Shaping a nanobody against an ASCH domain protein

The surface this nanobody covers is a stretch of helices and loops on an ASCH domain-containing protein from Bacteroidota. It mixes leucines and phenylalanines with asparagines and a few charged residues.

Target sequence: MKALSIKQPWASLIAYGIKDIENRTWKTKFRGRIYIHASGKPSFNNLTLGLSNDQIDYVFLKTEFPLLTKDIFYSKSAIIGEVDIVDCMINHPSIWAEKTETSAGYPIKHIIYNWVLANAVIYDEPILNVKGKLSLWEYETVL

Starting nanobody: QVQLVESGGGLVQPGRSLRLSCAASGYSLSKFPMAWYRQAPGKQRELVASIGVRGKTKYADSVKGRFTISRDNGKNTVYLQMNSLKPEDTAVYYCNVVFLDYWGQGTQVTVSS

Backbone model:
Amino acid sequence: MKALSIKQPWASLIAYGIKDIENRTWKTKFRGRIYIHASGKPSFNNLTLGLSNDQIDYVFLKTEFPLLTKDIFYSKSAIIGEVDIVDCMINHPSIWAEKTETSAGYPIKHIIYNWVLANAVIYDEPILNVKGKLSLWEYETVL
Amino acid sequence: QVQLVESGGGLVQPGRSLRLSCAASGYSLSKFPMAWYRQAPGKQRELVASIGVRGKTKYADSVKGRFTISRDNGKNTVYLQMNSLKPEDTAVYYCNVVFLDYWGQGTQVTVSS
């Protein structure tokens, strides 16, 4: 099954079903189920999550009361869950969608594609010690 | 360095009230959800109350209707108003920046006759 490597906190936010968009500078025609791979390096530090105030508030509202801890963002180098890629578009209305500037009659210069996600599942037991790869990549589970 | 300092704890009789404060230095609280936790002797630390960036609050069932979390961004401070205190509220109370690993030292609350 295909996997996508994603930095924290984004990987966990997707796996918990809180974040419904993955922002990429490249378009995909792929539709279907993928593994969510939390990459080795997070995009945040002890002083910031790298989220806007509206996004932080949304995470707070959507996170179940016992899970209001930073520990949900600390998985790394691991397959933590699964999600469906259901669409790929620009300027999705989600608070998670990075926007592409558009003007009528002008070329779009800097495109941010919003990969639309659905049916996220987080694993009780992550698959640890998995090295990430670029793009959509094949991961085979050893049984 | 970021520091969180809890205050306002003490010994009180059942049915009385206390107000806890959590003041921050080296860091602005206004952009983050905040929480109060408590830990009684021999028990795990439990989440008591939390407040979002825009003021939405959440409470443990054991304190709903008795405790109120609030924030004053001008004073860089978070409060826990504790009314109708019970002996089972006896614990060390900690404030925390939700989703980050910043904790205060705690303040003792003892509810006893």

Every structure and outcome here is computed, with no laboratory measurement behind it. Numbering is sequential along each chain rather than by an antibody scheme, and residues belong to the binder unless marked as the target's. Each variant is made from, and compared with, the best design so far.

What happens with K58->I in CDR2 and F99->M in CDR3?

Result: The pair is predicted to be strongly deleterious, and no reliable pose emerges. K58 normally hydrogen-bonds to the backbone of target F60, L61 and T63, while F99 sits among target L49, V59, F60, L68 and F73. Isoleucine cannot make those bonds and methionine lacks the ring, so either could be responsible.

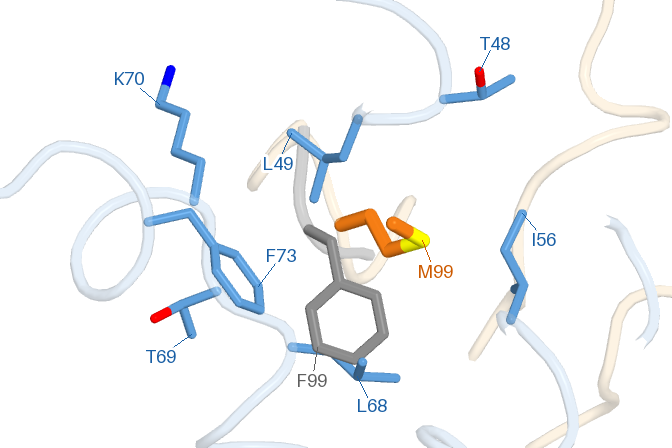
F99->M is shown near target L49, L68 and F73, with the old side chain gray, the new one orange and target residues blue. The close-ups each come from a single predicted structure, whose polar contacts are dashed; the description keeps to bonds found in a majority of the models.

How does the design respond to P33->A in CDR1 with V53->P, R54->K and K56->T in CDR2?

Result: The predicted effect is neutral. K54 preserves the salt bridge to target D54, and P53 trades a backbone hydrogen bond for packing against target I56 and D57. A33 loses target I56 while T56 adds target F60, so gains and losses may cancel.

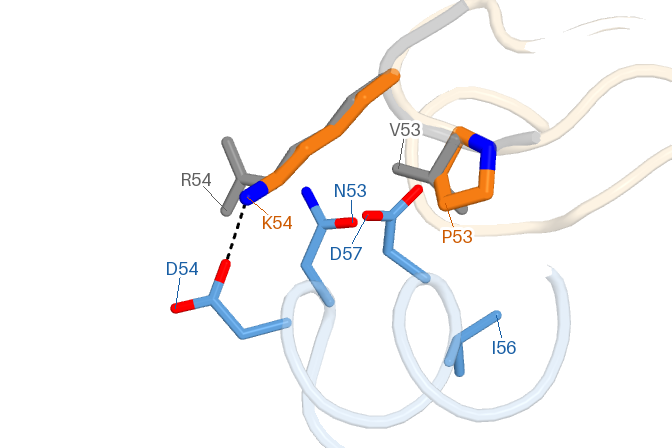
R54->K and V53->P appear beside target D54, I56 and D57.

What about Y27->N in CDR1 and L100->F in CDR3?

Result: This too is predicted to be neutral. Position 27 only grazes target L47 either way, and phenylalanine takes over leucine's hydrophobic contact with target L49.

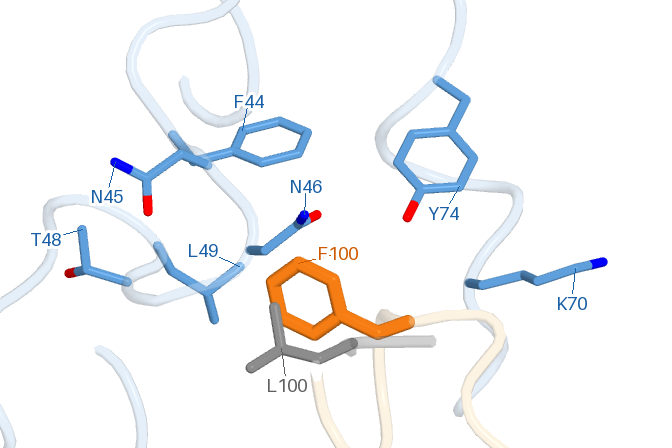
L100->F is drawn with target N46, L49 and K70.

What follows from Y59->F in CDR2 together with F99->V?

Result: The prediction is severely deleterious, with no dependable placement of the nanobody. Y59 only brushes target F65, so shrinking the well-packed F99 is the likelier cause, though the replacements are not separated.

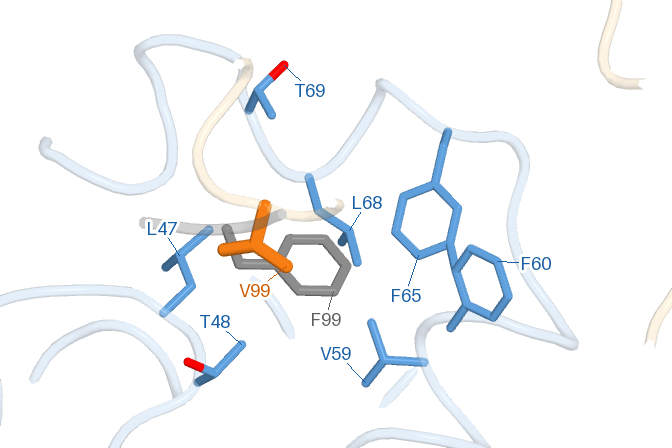
F99->V is shown with target V59, F60 and L68.

Does I51->L alone, in CDR2, make a difference?

Result: It is predicted to be deleterious. Both side chains scarcely reach target F60. Elsewhere F32 gains target L49 and F99 loses target F60, so the altered branching may act indirectly.

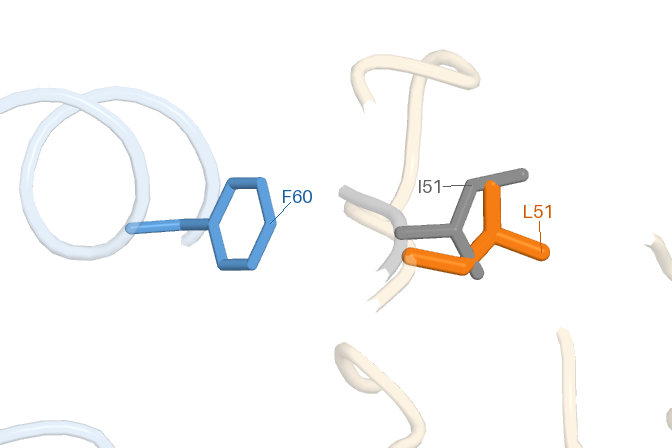
I51->L appears near target F60.

And an aromatic ring there, I51->Y?

Result: Again the predicted effect is deleterious. The contacts are unchanged and do not explain it. Perhaps isoleucine supports the shape of CDR2.

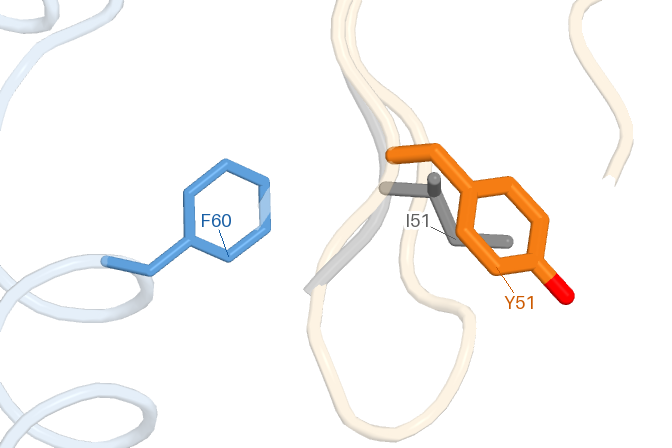
I51->Y appears near target F60.

How do G52->H and K58->R in CDR2 fare with V98->L and L100->R in CDR3?

Result: Together they are predicted to be strongly deleterious, leaving no trustworthy pose. All four add bulk: G52 lies near target D57 and F60, K58 bonds to the target backbone, and V98 and L100 rest on target L68 and L49 respectively. Crowding is plausible, but no single replacement can be blamed.

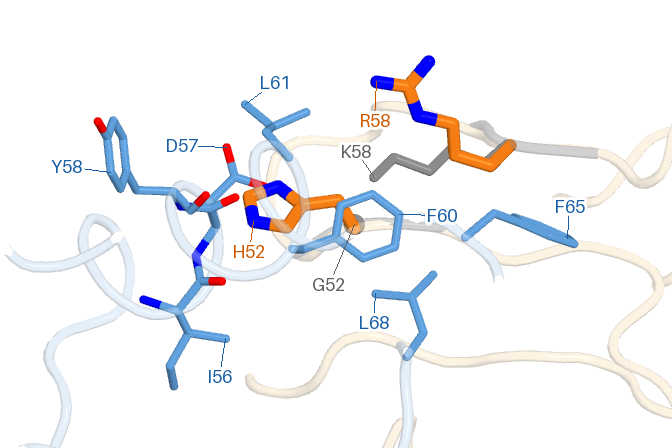
K58->R and G52->H are laid onto the earlier design's pose, near target D57, F60, L61 and F65.

What does one extra carbon do in V53->I?

Result: The replacement is predicted to be beneficial and gives a new best design so far. Where V53 makes a backbone hydrogen bond to target D57, I53 packs against target N53 and D57. The longer side chain probably fits this helix more closely.

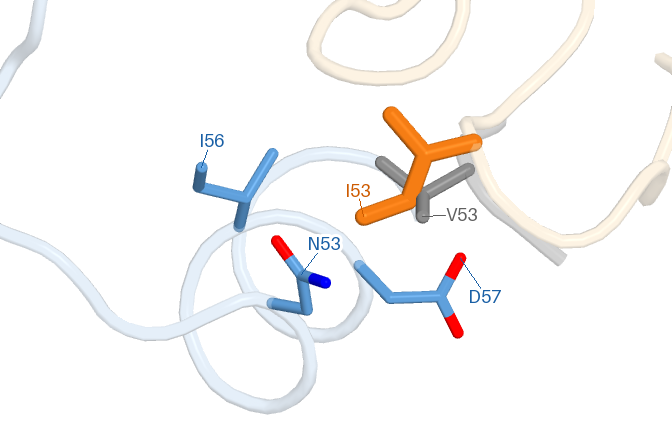
V53->I is shown with target N53, I56 and D57.

What if F32->L in CDR1 accompanies I53->V?

Result: This variant is predicted to be deleterious. L32 reaches target L49, whereas F32 only skims target L47, but V53 gives up packing on target D57, and D101 loses its salt bridge to target K70. Undoing the previous gain is a likely contributor.

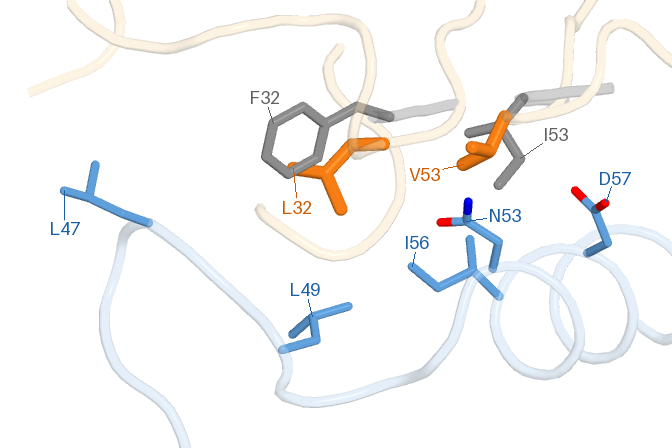
I53->V and F32->L are drawn with target L47, L49, N53 and D57.

What comes of combining K31->N and F32->L in CDR1 with K56->T and L100->S?

Result: The set is predicted to be beneficial, and all four are carried forward. Unlike the barely engaged K31, N31 hydrogen-bonds to target N53, and L32, V2 and V97 now pack against target L47. T56 keeps lysine's contacts with target F60 and L61, while position 100 makes little contact before or after. The new CDR1 contacts may explain the gain, but none is isolated.

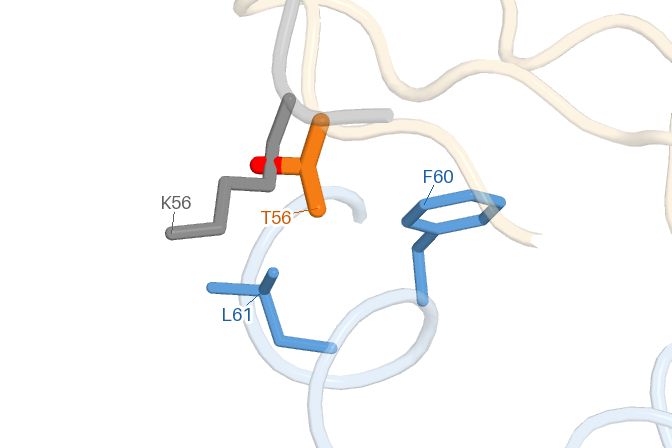
K56->T appears beside target F60 and L61.

How does this design take F99->V with S100->G?

Result: The predicted outcome is deleterious. F99 touches target L49, V59, T63, L68, T69 and F73, and valine retains only the first, apparently too small to span the cluster. G100 remains peripheral, and framework Y37 loses its hydrogen bond to the backbone of target L68.

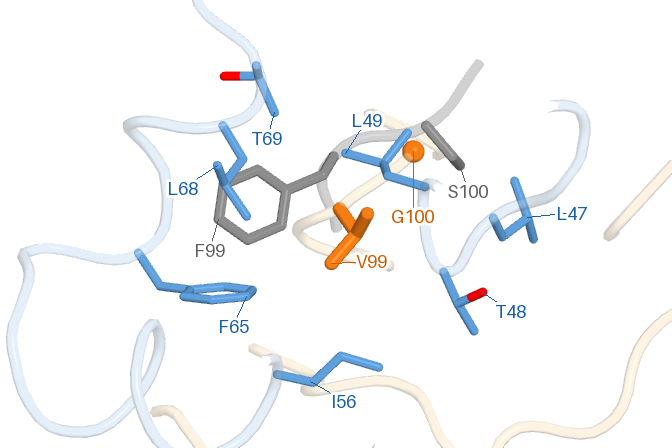
F99->V and S100->G are shown with target L47, L49 and L68.

What does a larger ring do, in F99->W?

Result: It is predicted to be neutral and is not kept. Tryptophan occupies much the same hydrophobic site, exchanging target T63 for target F60, which suggests room for either ring.

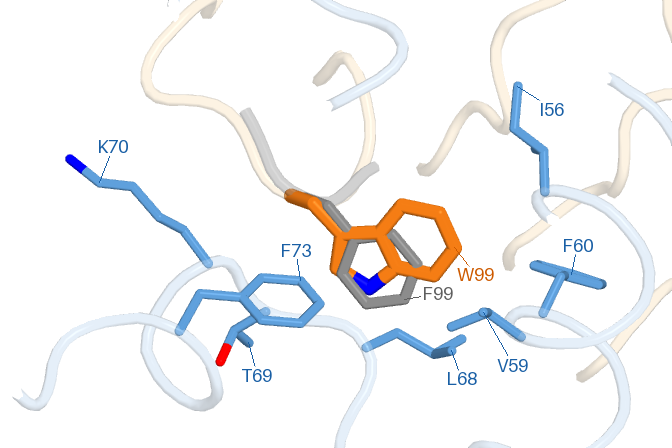
F99->W is drawn with target V59, F60, L68 and F73.

What is the effect of S100->A alone?

Result: Removing the hydroxyl is predicted to be deleterious. Neither residue makes much target contact, yet N31 loses its hydrogen bond to target N53, and Y37 its bond to target L68. Serine may influence how the nanobody sits.

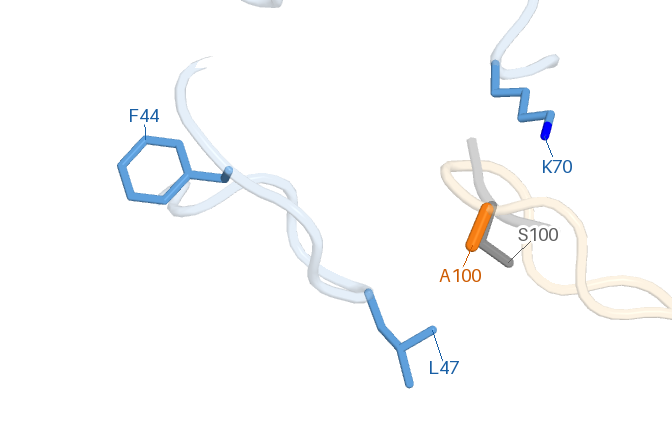
S100->A appears near target F44, L47 and K70.

What happens when Y59->P is paired with F99->W?

Result: The pair is predicted to be beneficial, and both join the best design so far. P59 has no steady target contact, but W99 packs into the hydrophobic cluster, hydrogen-bonds to the backbone of target L67 and pairs backbone to backbone with target L68. Y37 exchanges its hydrogen bond for packing on target F65. Since tryptophan alone is neutral, proline may help seat it, though proline is never tried alone.

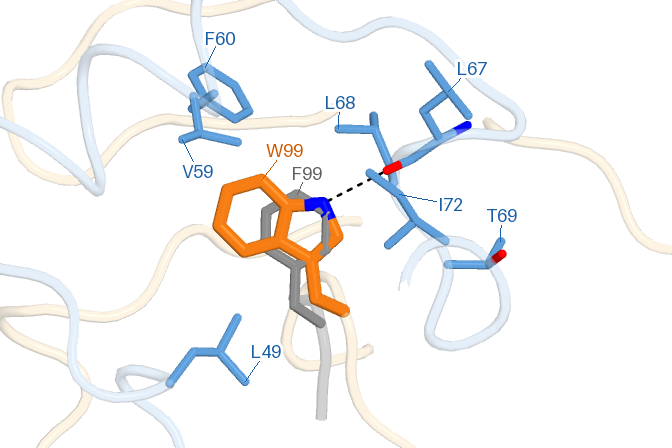
F99->W is shown with target L49, F60, L67, L68 and I72.

How do N31->H, P33->A, G52->A and R54->K perform together?

Result: They are predicted to be deleterious. H31 keeps the hydrogen bond to target N53, K54 keeps the salt bridge to target D54, and A52 gains target F60. However, A33 hardly reaches target I56 and F60, and losing proline's packing there may contribute.

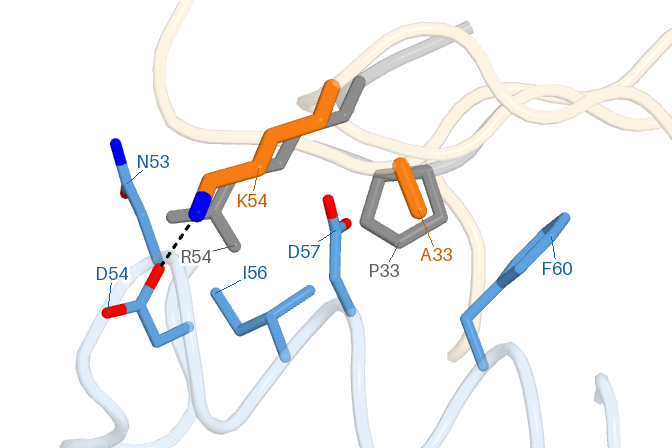
R54->K and P33->A are drawn with target D54, I56, D57 and F60.

What about P33->G, I51->T, G52->A and I53->L?

Result: A large deleterious effect is predicted. L53 retains isoleucine's partners and A52 adds packing, but G33, S50 and K58 all stop packing on target F60. Flexible glycine and the change at position 51 could both unsettle the loops around that ring.

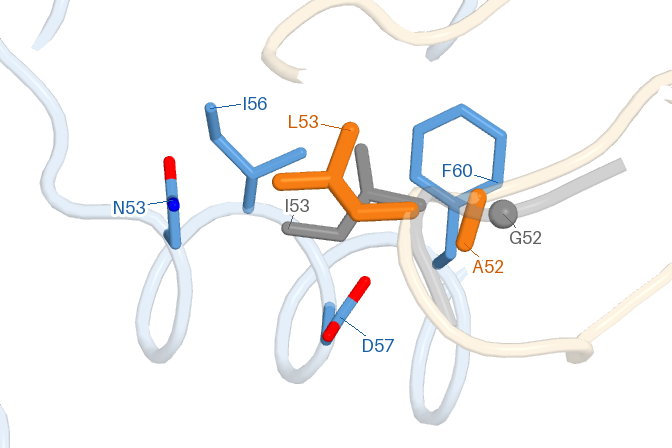
I53->L and G52->A appear with target N53, I56, D57 and F60.

Where do Y27->W, I51->V, I53->M and, in CDR3, Y102->F lead?

Result: The variant is predicted to be strongly deleterious. Each replaced position keeps its partners, so direct contacts explain little. Elsewhere N31 loses its hydrogen bond to target N53, and Y37 leaves target F65. Position 51 is again a suspect, without proof.

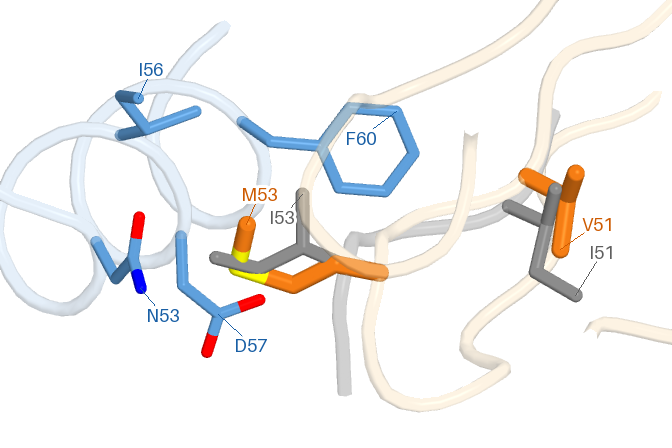
I53->M and I51->V are shown with target N53, I56, D57 and F60.

What if N31->H, P33->A and R54->K come with V98->L?

Result: This combination is predicted to be deleterious. H31 still bonds to target N53 and L98 adds target F60, but A33 loses proline's packing and K54 makes no salt bridge. W99 also loses its backbone pairing with target L68, possibly disturbed by its larger neighbor.

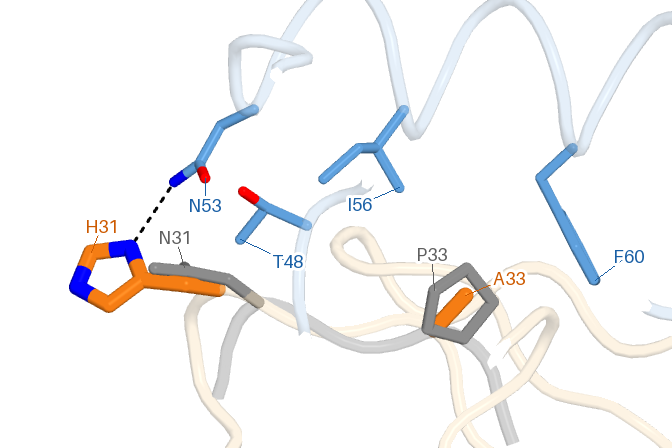
N31->H and P33->A are drawn with target N53, I56 and F60.

The best design overall carries K31->N, F32->L, V53->I, K56->T, Y59->P, F99->W and L100->S. It is predicted to be far better than the start, with a confidently modelled interface.

Final sequence: QVQLVESGGGLVQPGRSLRLSCAASGYSLSNLPMAWYRQAPGKQRELVASIGIRGTTKPADSVKGRFTISRDNGKNTVYLQMNSLKPEDTAVYYCNVVWSDYWGQGTQVTVSS

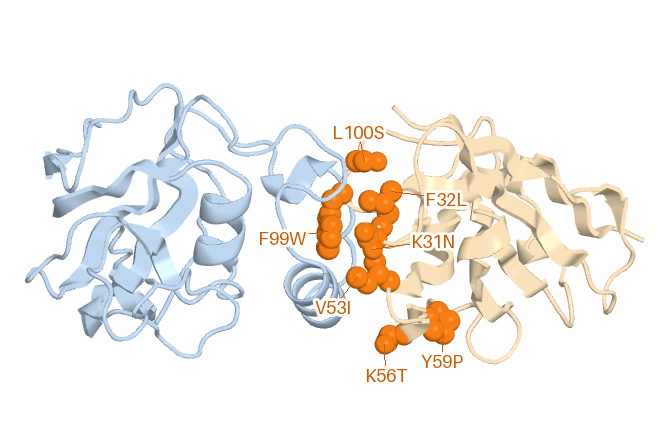
The final complex shows the target in pale blue and the binder in pale orange, with side chains that differ from the start as orange spheres.

The predictions favor a large aromatic at position 99, among target L49, V59, F60, L68, I72 and F73, with tryptophan accompanied by P59 doing best. Along the target helix, they favor isoleucine at 53 against target N53, I56 and D57. The best design also has N31 hydrogen-bonding to target N53, P33 packing on target I56 and F60, and positively charged R54 paired with target D54.

Around these, K58 bonds to the target backbone, D101 pairs with target K70, and framework Y37 and L47 cover target F65. Y27, L32 and Y102 offer nonpolar surface to target L47. These roles rest on modelled contacts rather than isolated replacements.

The predictions disfavor leucine or tyrosine at 51 and alanine in place of S100, although both positions hardly touch the target. Variants that remove the ring at 99 or replace K58, G52 or V98 also fare poorly, as do most that replace P33. Those changes always come in combinations, so the case against each is less certain.